The binder, a nanobody, covered a largely helical surface of sterile alpha motif domain-containing protein 13 (isoform X2, from Cricetidae), where aromatic and aliphatic side chains lay alongside acidic residues and a proline-rich stretch near the N-terminus.

Target sequence: MENGRPPDPADWAVMDVVNYFRTAGFEEQASAFQEQEIDGKSLLLMTRNDVLTGLQLKLGPALKIYEYHVKPLQTKHLKNSSS

Starting binder: QVQLQESGGGLVQPGGSLRLSCAASGRISGVIAGSWFRQAPGKEREFVAVADVIIGGTFYADSVQGRFTVSRDDAKNTVYLQMNSLKPEDTAVYYCAILLLPSSGRLAQYWGQGTQVTVSS

Computed backbone of the complex, before any changes:
Amino acid sequence: MENGRPPDPADWAVMDVVNYFRTAGFEEQASAFQEQEIDGKSLLLMTRNDVLTGLQLKLGPALKIYEYHVKPLQTKHLKNSSS
Amino acid sequence: QVQLQESGGGLVQPGGSLRLSCAASGRISGVIAGSWFRQAPGKEREFVAVADVIIGGTFYADSVQGRFTVSRDDAKNTVYLQMNSLKPEDTAVYYCAILLLPSSGRLAQYWGQGTQVTVSS
Repeated sequence: MENGRPPDPADWAVMDVVNYFRTAGFEEQASAFQEQEIDGKSLLLMTRNDVLTGLQLKLGPALKIYEYHVKPLQTKHLKNSSS
Repeated sequence: QVQLQESGGGLVQPGGSLRLSCAASGRISGVIAGSWFRQAPGKEREFVAVADVIIGGTFYADSVQGRFTVSRDDAKNTVYLQMNSLKPEDTAVYYCAILLLPSSGRLAQYWGQGTQVTVSS
């Protein structure tokens, strides 16, 4: 939006999640989010174990996906939602 | 609609520097993430760097860590790649990939047409 707030991951559809991870450098792994139907709300609810074991990914990429993106997105969302 | 303009490629000597730019224009509320990929002849395209607006971080492929810096200018909807200490192995076509939120509400990924970087004596 021209005067809008930053986008909220909670509003993302599955393909928005997929496009986010493709752009972030996880092209090979992004389809796993589509296969498991992970939309933005699901992404914000995933535990570390869900990412490391629930997406059928190699451990290295899964750790980076969690630590660099899923966890920070969840943290940012909680801070924006608190009050 | 949305248009991407890449620039900044060229021929440079080993040890030199180049700055790539990728400007997005049109009906957009802003760049959500901007990244760079590259493809050398006979090789698969590989990730180089990403600037993530939502979490406020940058991430790099191991091969460029410490030499390349990705950045953005939100006022211009532009993503940059500063490439220092260039090596012949950095020779490739460099592509920007931009994740945008168009005025119509869904995230969309756009790709540039690529710019050649050649590092050679």

The binder's CDR2 loop rested on target Trp12, Tyr20 and the helix from Tyr68 to Lys76, while CDR3 followed the target from Asp16 to Thr23. Framework residues Phe37 and Phe47 covered the region around target Gly25, and binder Arg45 formed a salt bridge with target Glu27. None of these nanobodies was made or assayed; all structures and outcomes were computed.

## Round 1

D52S, I55L and Q109R gave a large predicted loss against the starting design, the initial baseline. The nanobody shifted to another pose, giving up the hydrogen bonds from Asp52 to target Tyr20 and from Gln109 to target Thr23. Ser52 only grazed target Leu78, Leu55 lay against target Lys71, Gln74 and Thr75, and Arg109 bonded to the target backbone at His77 and Asn80. The original hydrogen bonds may have helped orient the binder.

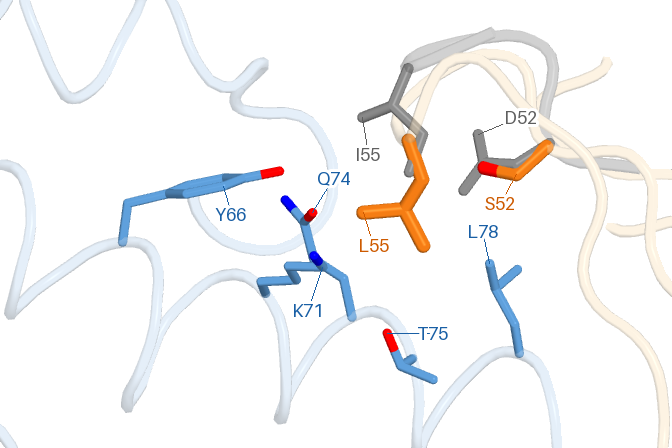
I55L and D52S, with the old binder overlaid on the new pose, old side chains gray, new ones orange, and target residues including Lys71, Gln74 and Leu78 blue. Each close-up shows one of several predicted models, with close polar atoms joined by dashes; the description keeps to bonds found in a majority of the models.

## Round 2

With S29N, S35G and R106P, the design ranked far lower. No reliable pose emerged, so only the old contacts offered clues. Binder Ser29 had been peripheral, but Ser35 had hydrogen-bonded to the backbone of target Thr23, and Arg106 had formed a salt bridge with target Asp16. Glycine lacks the hydroxyl and proline the charge needed for these interactions.

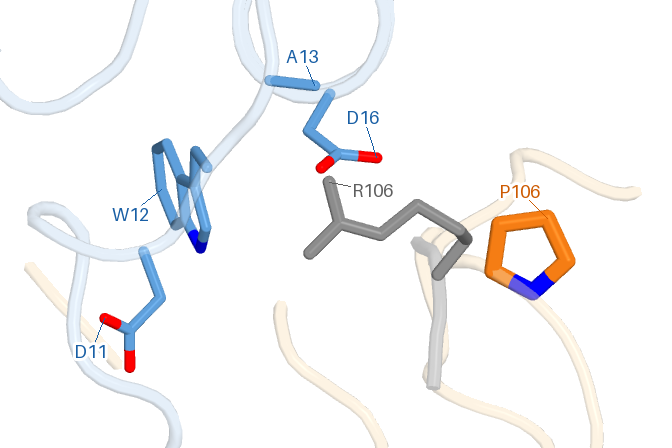
R106P overlaid on the baseline pose, beside target Asp11, Trp12 and Asp16.

## Round 3

L99T with R106H made a much poorer predicted binder, whose placement was uncertain. Binder Leu99 had covered target Asn19, Tyr20 and Thr23, a patch that the smaller, polar threonine might fill poorly. Histidine, shorter than arginine and mostly neutral, was probably a weak partner for target Asp16.

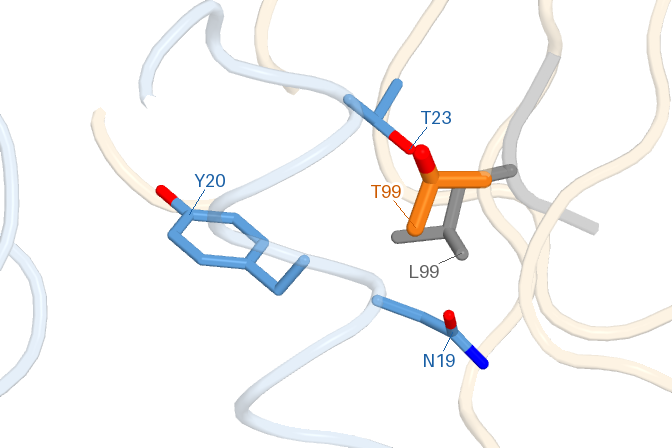
L99T overlaid on the baseline pose, facing target Asn19, Tyr20 and Thr23.

## Round 4

The pair S35Y and R106M was computed to be strongly unfavorable, and the binding mode was unresolved. Tyrosine may have been too bulky for the place binder Ser35 had occupied against target Thr23. Methionine kept much of arginine's length but had no charge to offer target Asp16.

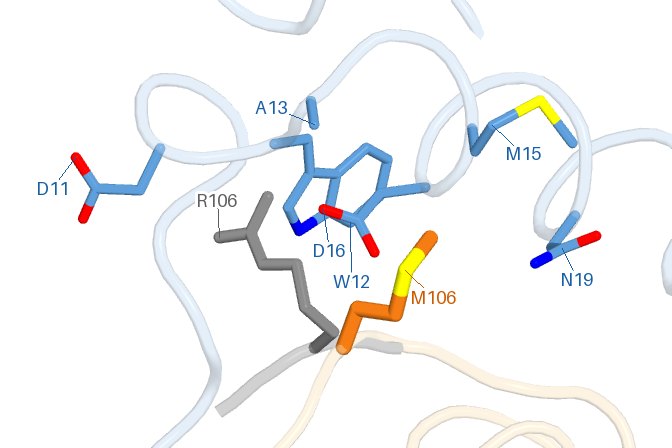
R106M among target Asp11, Trp12, Met15 and Asp16.

## Round 5

I55L and P102L brought a predicted gain and were carried into the new baseline. Binder Leu55 stayed against target Pro72 and Leu73, though without isoleucine's contact with His69. Position 102 in CDR3 made no lasting contact before or after, and neighboring Leu101 left target Pro7. These contacts did not explain the gain.

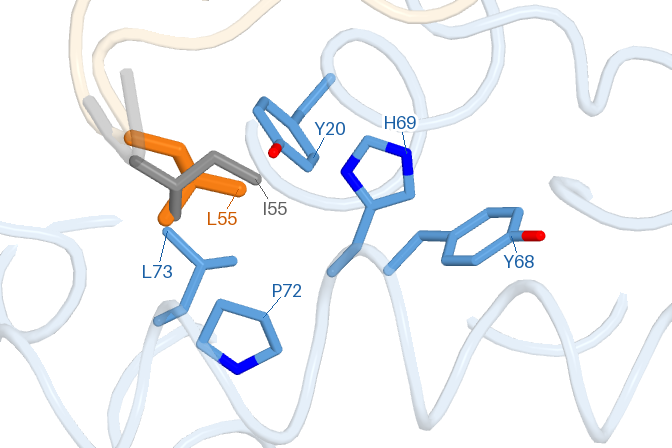
I55L beside target His69, Pro72 and Leu73.

## Round 6

A large predicted loss followed the CDR3 replacements L99A, L101I and L107Y, with no dependable pose. Binder Leu101 had lacked a steady partner, but alanine at 99 removed most of a side chain that had covered the helix around target Tyr20. Binder Leu107 had fitted against target Trp12 and Asp16, its backbone bonding to Asp16 and Asn19, and a larger ring may have disturbed that arrangement.

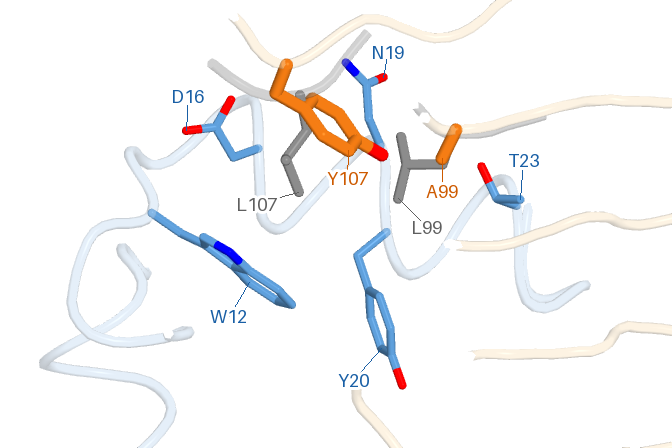
L107Y and L99A overlaid on the baseline pose, with target Trp12, Asp16, Tyr20 and Thr23.

## Round 7

The variant carrying S35G, I54A and L55I ranked far lower and could not be placed with confidence. Binder Ile54 had nestled among target Pro7, Trp12 and Leu73, a hydrophobic patch that alanine probably underfilled. Glycine again removed the hydroxyl facing target Thr23, while L55I simply restored the starting residue.

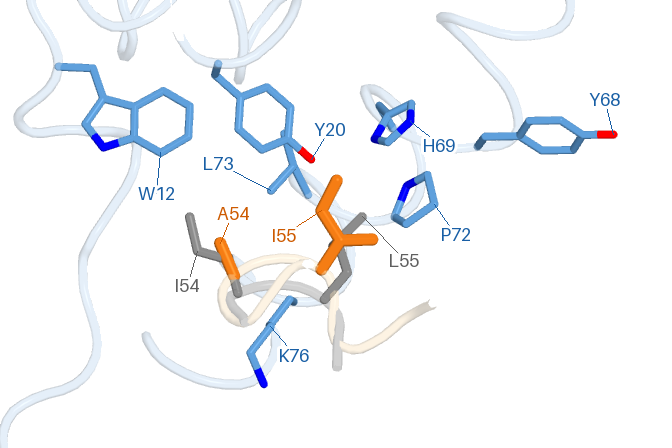
L55I and I54A overlaid on the baseline pose, near target Trp12, Pro72 and Leu73.

## Round 8

Together, S29M, V50D and L55W were computed to be highly unfavorable. No clear pose was found. Binder Ser29 had only brushed target Met1, whereas Val50 had rested on target Ala24, where aspartate risked burying an unpaired charge. Tryptophan at 55 may also have crowded target Pro72 and Leu73.

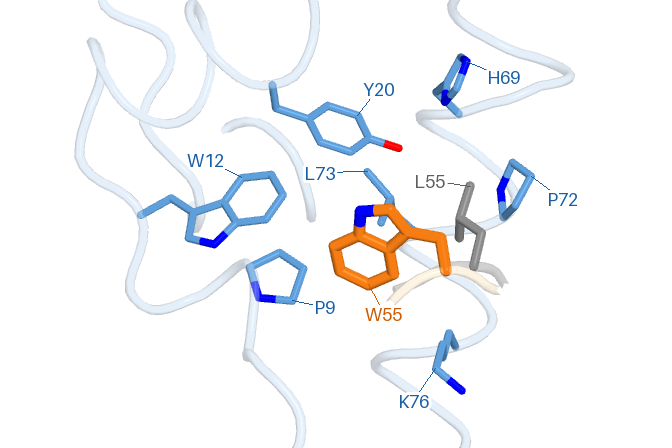
L55W overlaid on the baseline pose, near target His69, Pro72 and Leu73.

## Round 9

I54M, L55I and Q109L produced a better predicted binder, which became the baseline. The flexible Met54 kept isoleucine's contacts with target Pro7, Trp12 and Leu73 and also reached Pro6, Pro9 and Tyr20. Ile55 remained on target Pro72 and Leu73. Leu109 exchanged glutamine's hydrogen bond to target Thr23 for packing along Asn19, Arg22 and Thr23, polar residues whose carbon atoms can support a nonpolar neighbor.

Elsewhere, binder Asp52 gained a hydrogen bond to target His69, and binder Leu101 returned to target Pro7. Broader nonpolar coverage plausibly helped, although no replacement was tested alone.

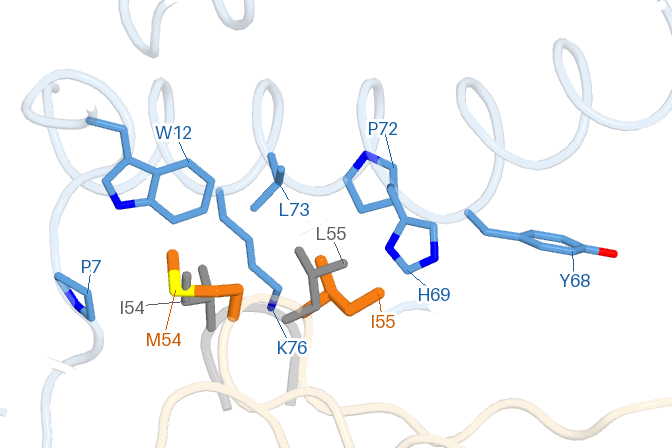
I54M and L55I against target Pro7, Trp12, Pro72 and Leu73.

## Round 10

M54I and G57A left the ranking about level, and the baseline was kept. Binder Ile54 held on to target Pro7, Trp12 and Leu73 but lost methionine's wider reach, and the bond from Asp52 to target His69 disappeared. Neither residue at 57 engaged the target steadily. Unless alanine compensated, those extra contacts apparently added little.

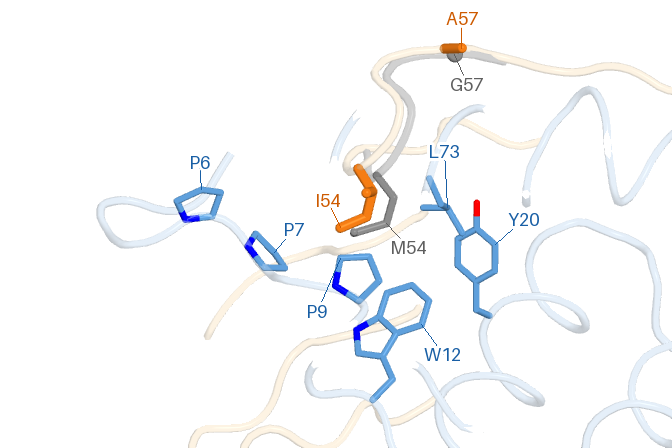
M54I and G57A with target Pro6, Pro7, Pro9, Trp12, Tyr20 and Leu73.

## Round 11

The design with A33L and I55L ranked lower. Binder Ala33 had scarcely reached target Thr23, whereas Leu33 pressed against Tyr20, Thr23 and Ala24. Binder Ile32 also met target Tyr20, but Asp52 lost its packing on that ring and its bond to target His69. Since Leu55 kept the same partners as isoleucine, crowding around Tyr20 was a possible cause.

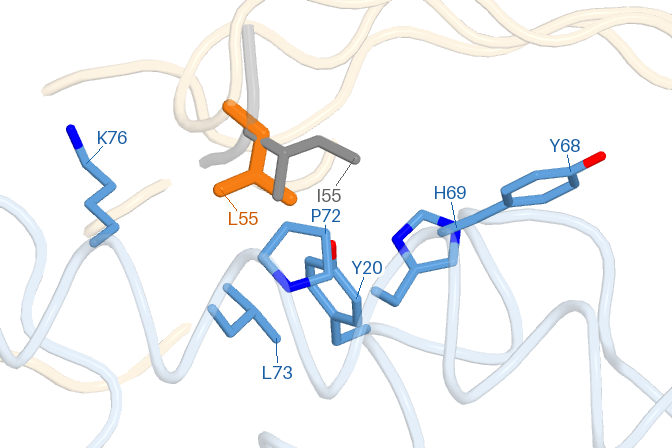
I55L near target Tyr20, His69, Pro72 and Leu73.

## Round 12

For S29L and I55N, the predicted loss was large and the pose uncertain. Binder Ser29 had contributed little contact, while Ile55 had lain on target Pro72 and Leu73. Those nonpolar side chains could not satisfy an asparagine amide, making I55N the likelier cause.

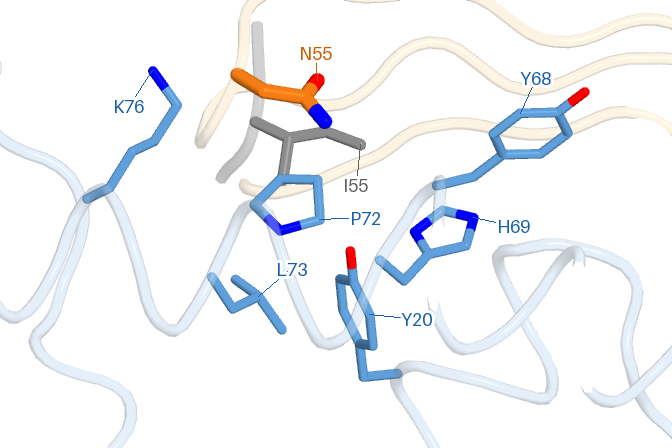
I55N overlaid on the baseline pose, beside target His69, Pro72 and Leu73.

## Round 13

A33L, D52S and M54I were computed to be unfavorable. Leu33 again covered target Tyr20, Thr23 and Ala24, and Ile54 met target Pro9, Trp12, Leu73 and Lys76, with a backbone hydrogen bond to the lysine. Ser52, however, lost aspartate's bonds to target Tyr20 and His69. Binder Arg106 also lost its salt bridge with target Asp16 and its bond to the Asp11 backbone. The new packing seemingly could not make up for these polar interactions.

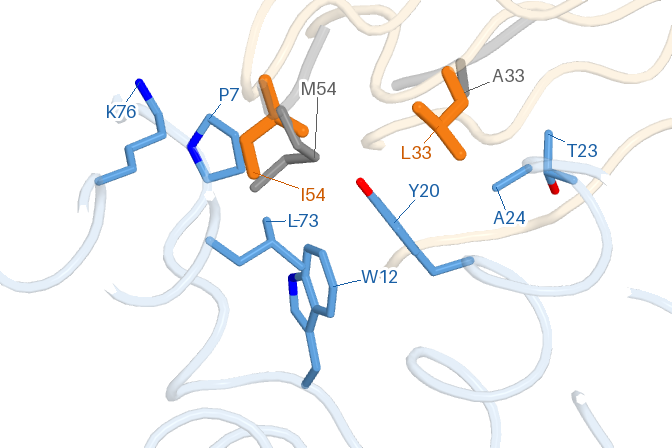
M54I and A33L with target Trp12, Tyr20, Thr23, Ala24 and Lys76.

## Round 14

Combining A33L, M54I and I55L gave a poorer predicted binder. Ile54 touched target Trp12, Leu73 and Lys76, Leu55 stayed on target Pro72 and Leu73, and binder Leu101 left target Pro7. As in round 11, Leu33 settled on target Tyr20 while binder Asp52 lost its packing there and its bond to target His69. The repetition suggested that Leu33 competed with Asp52 for space, although both variants also carried Leu55.

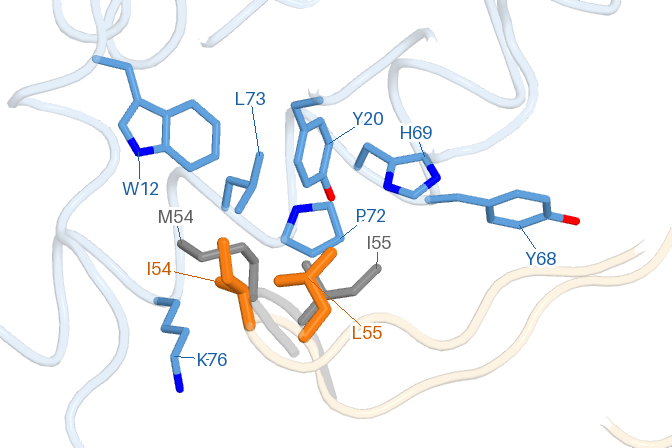
M54I and I55L beside target Trp12, Pro72, Leu73 and Lys76.

## Round 15

D52S, V53A and I55L ranked far lower, with no trustworthy pose. Binder Val53 had only skimmed target Met1 and Pro6, and leucine at 55 had been tolerated in round 5. Suspicion therefore fell mainly on the loss of Asp52, whose carboxylate could accept hydrogen bonds from target Tyr20 and His69.

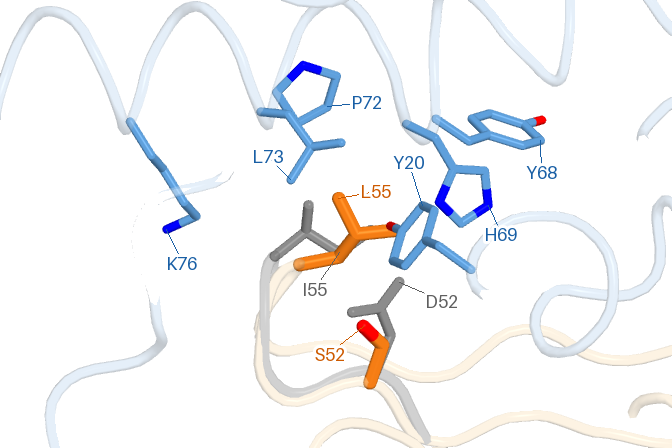
I55L and D52S overlaid on the baseline pose, with target Tyr20, His69, Pro72 and Leu73.

## Round 16

L99F and L101F were computed to be roughly neutral, so the baseline stood. Phe99 kept leucine's partners and added target Asp16, while Phe101 left target Met1 and spread from Gly4 to Pro7. Other gains included a backbone hydrogen bond between binder Ser29 and target Gly4. However, binder Ile32 and Met54 lost target Pro7, and Asp52 lost its bond to target His69, so the changes may have canceled out.

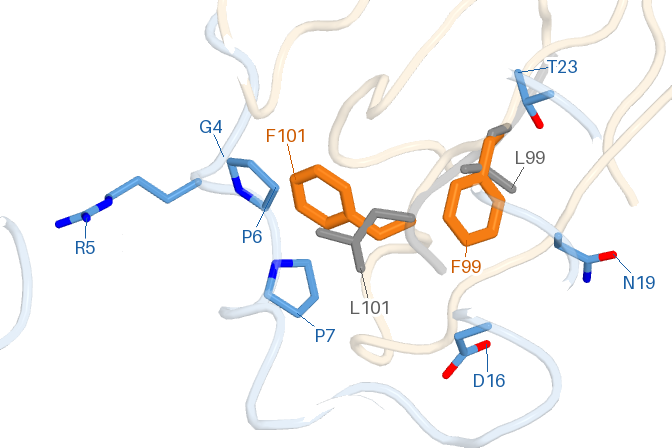
L99F and L101F with target Gly4 to Pro7, Asp16, Asn19 and Thr23.

## The final design

The best design came from round 9 and ranked far higher than the start, with a confidently predicted interface. It carried I54M, P102L and Q109L, position 55 having returned to isoleucine.

Final binder: QVQLQESGGGLVQPGGSLRLSCAASGRISGVIAGSWFRQAPGKEREFVAVADVMIGGTFYADSVQGRFTVSRDDAKNTVYLQMNSLKPEDTAVYYCAILLLLSSGRLALYWGQGTQVTVSS

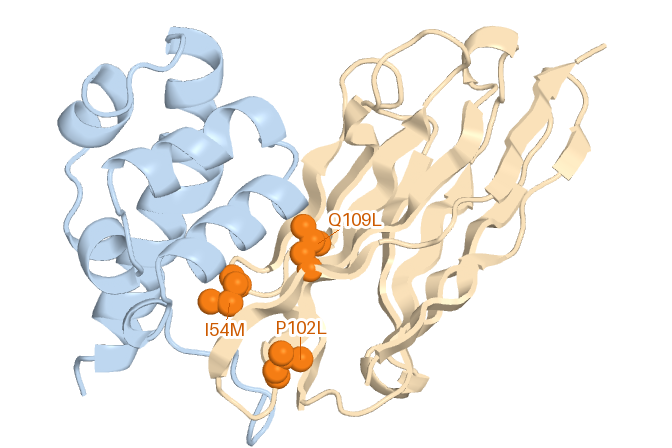
The final complex, with the target pale blue, the binder pale orange and the side chains changed by I54M, P102L and Q109L as orange spheres.

## What the target favored

The predictions favored hydrophobic coverage of the target's helices. In the binder's CDR2, this meant methionine or isoleucine at 54 against target Trp12 and Leu73, and isoleucine or perhaps leucine at 55 against target Pro72 and Leu73. In CDR3, it meant leucines at 99, 107 and 109 along target Asp16 to Thr23, with phenylalanine tolerated at 99 and 101 together. Leu102 had no evident interface role, and binder Phe37, Arg45, Phe47 and Phe59 kept their contacts but were never varied.

The higher-ranking designs also preserved polar anchors: binder Ser35 to target Thr23, binder Asp52 to target Tyr20, and binder Arg106 to target Asp16. Because replacements always came in groups, their individual effects remained inferences. Within that limit, the predictions argued against removing these anchors, shrinking binder positions 54 or 99, placing polar groups at 50 or 55, and adding bulk at 33, 35, 55 or 107.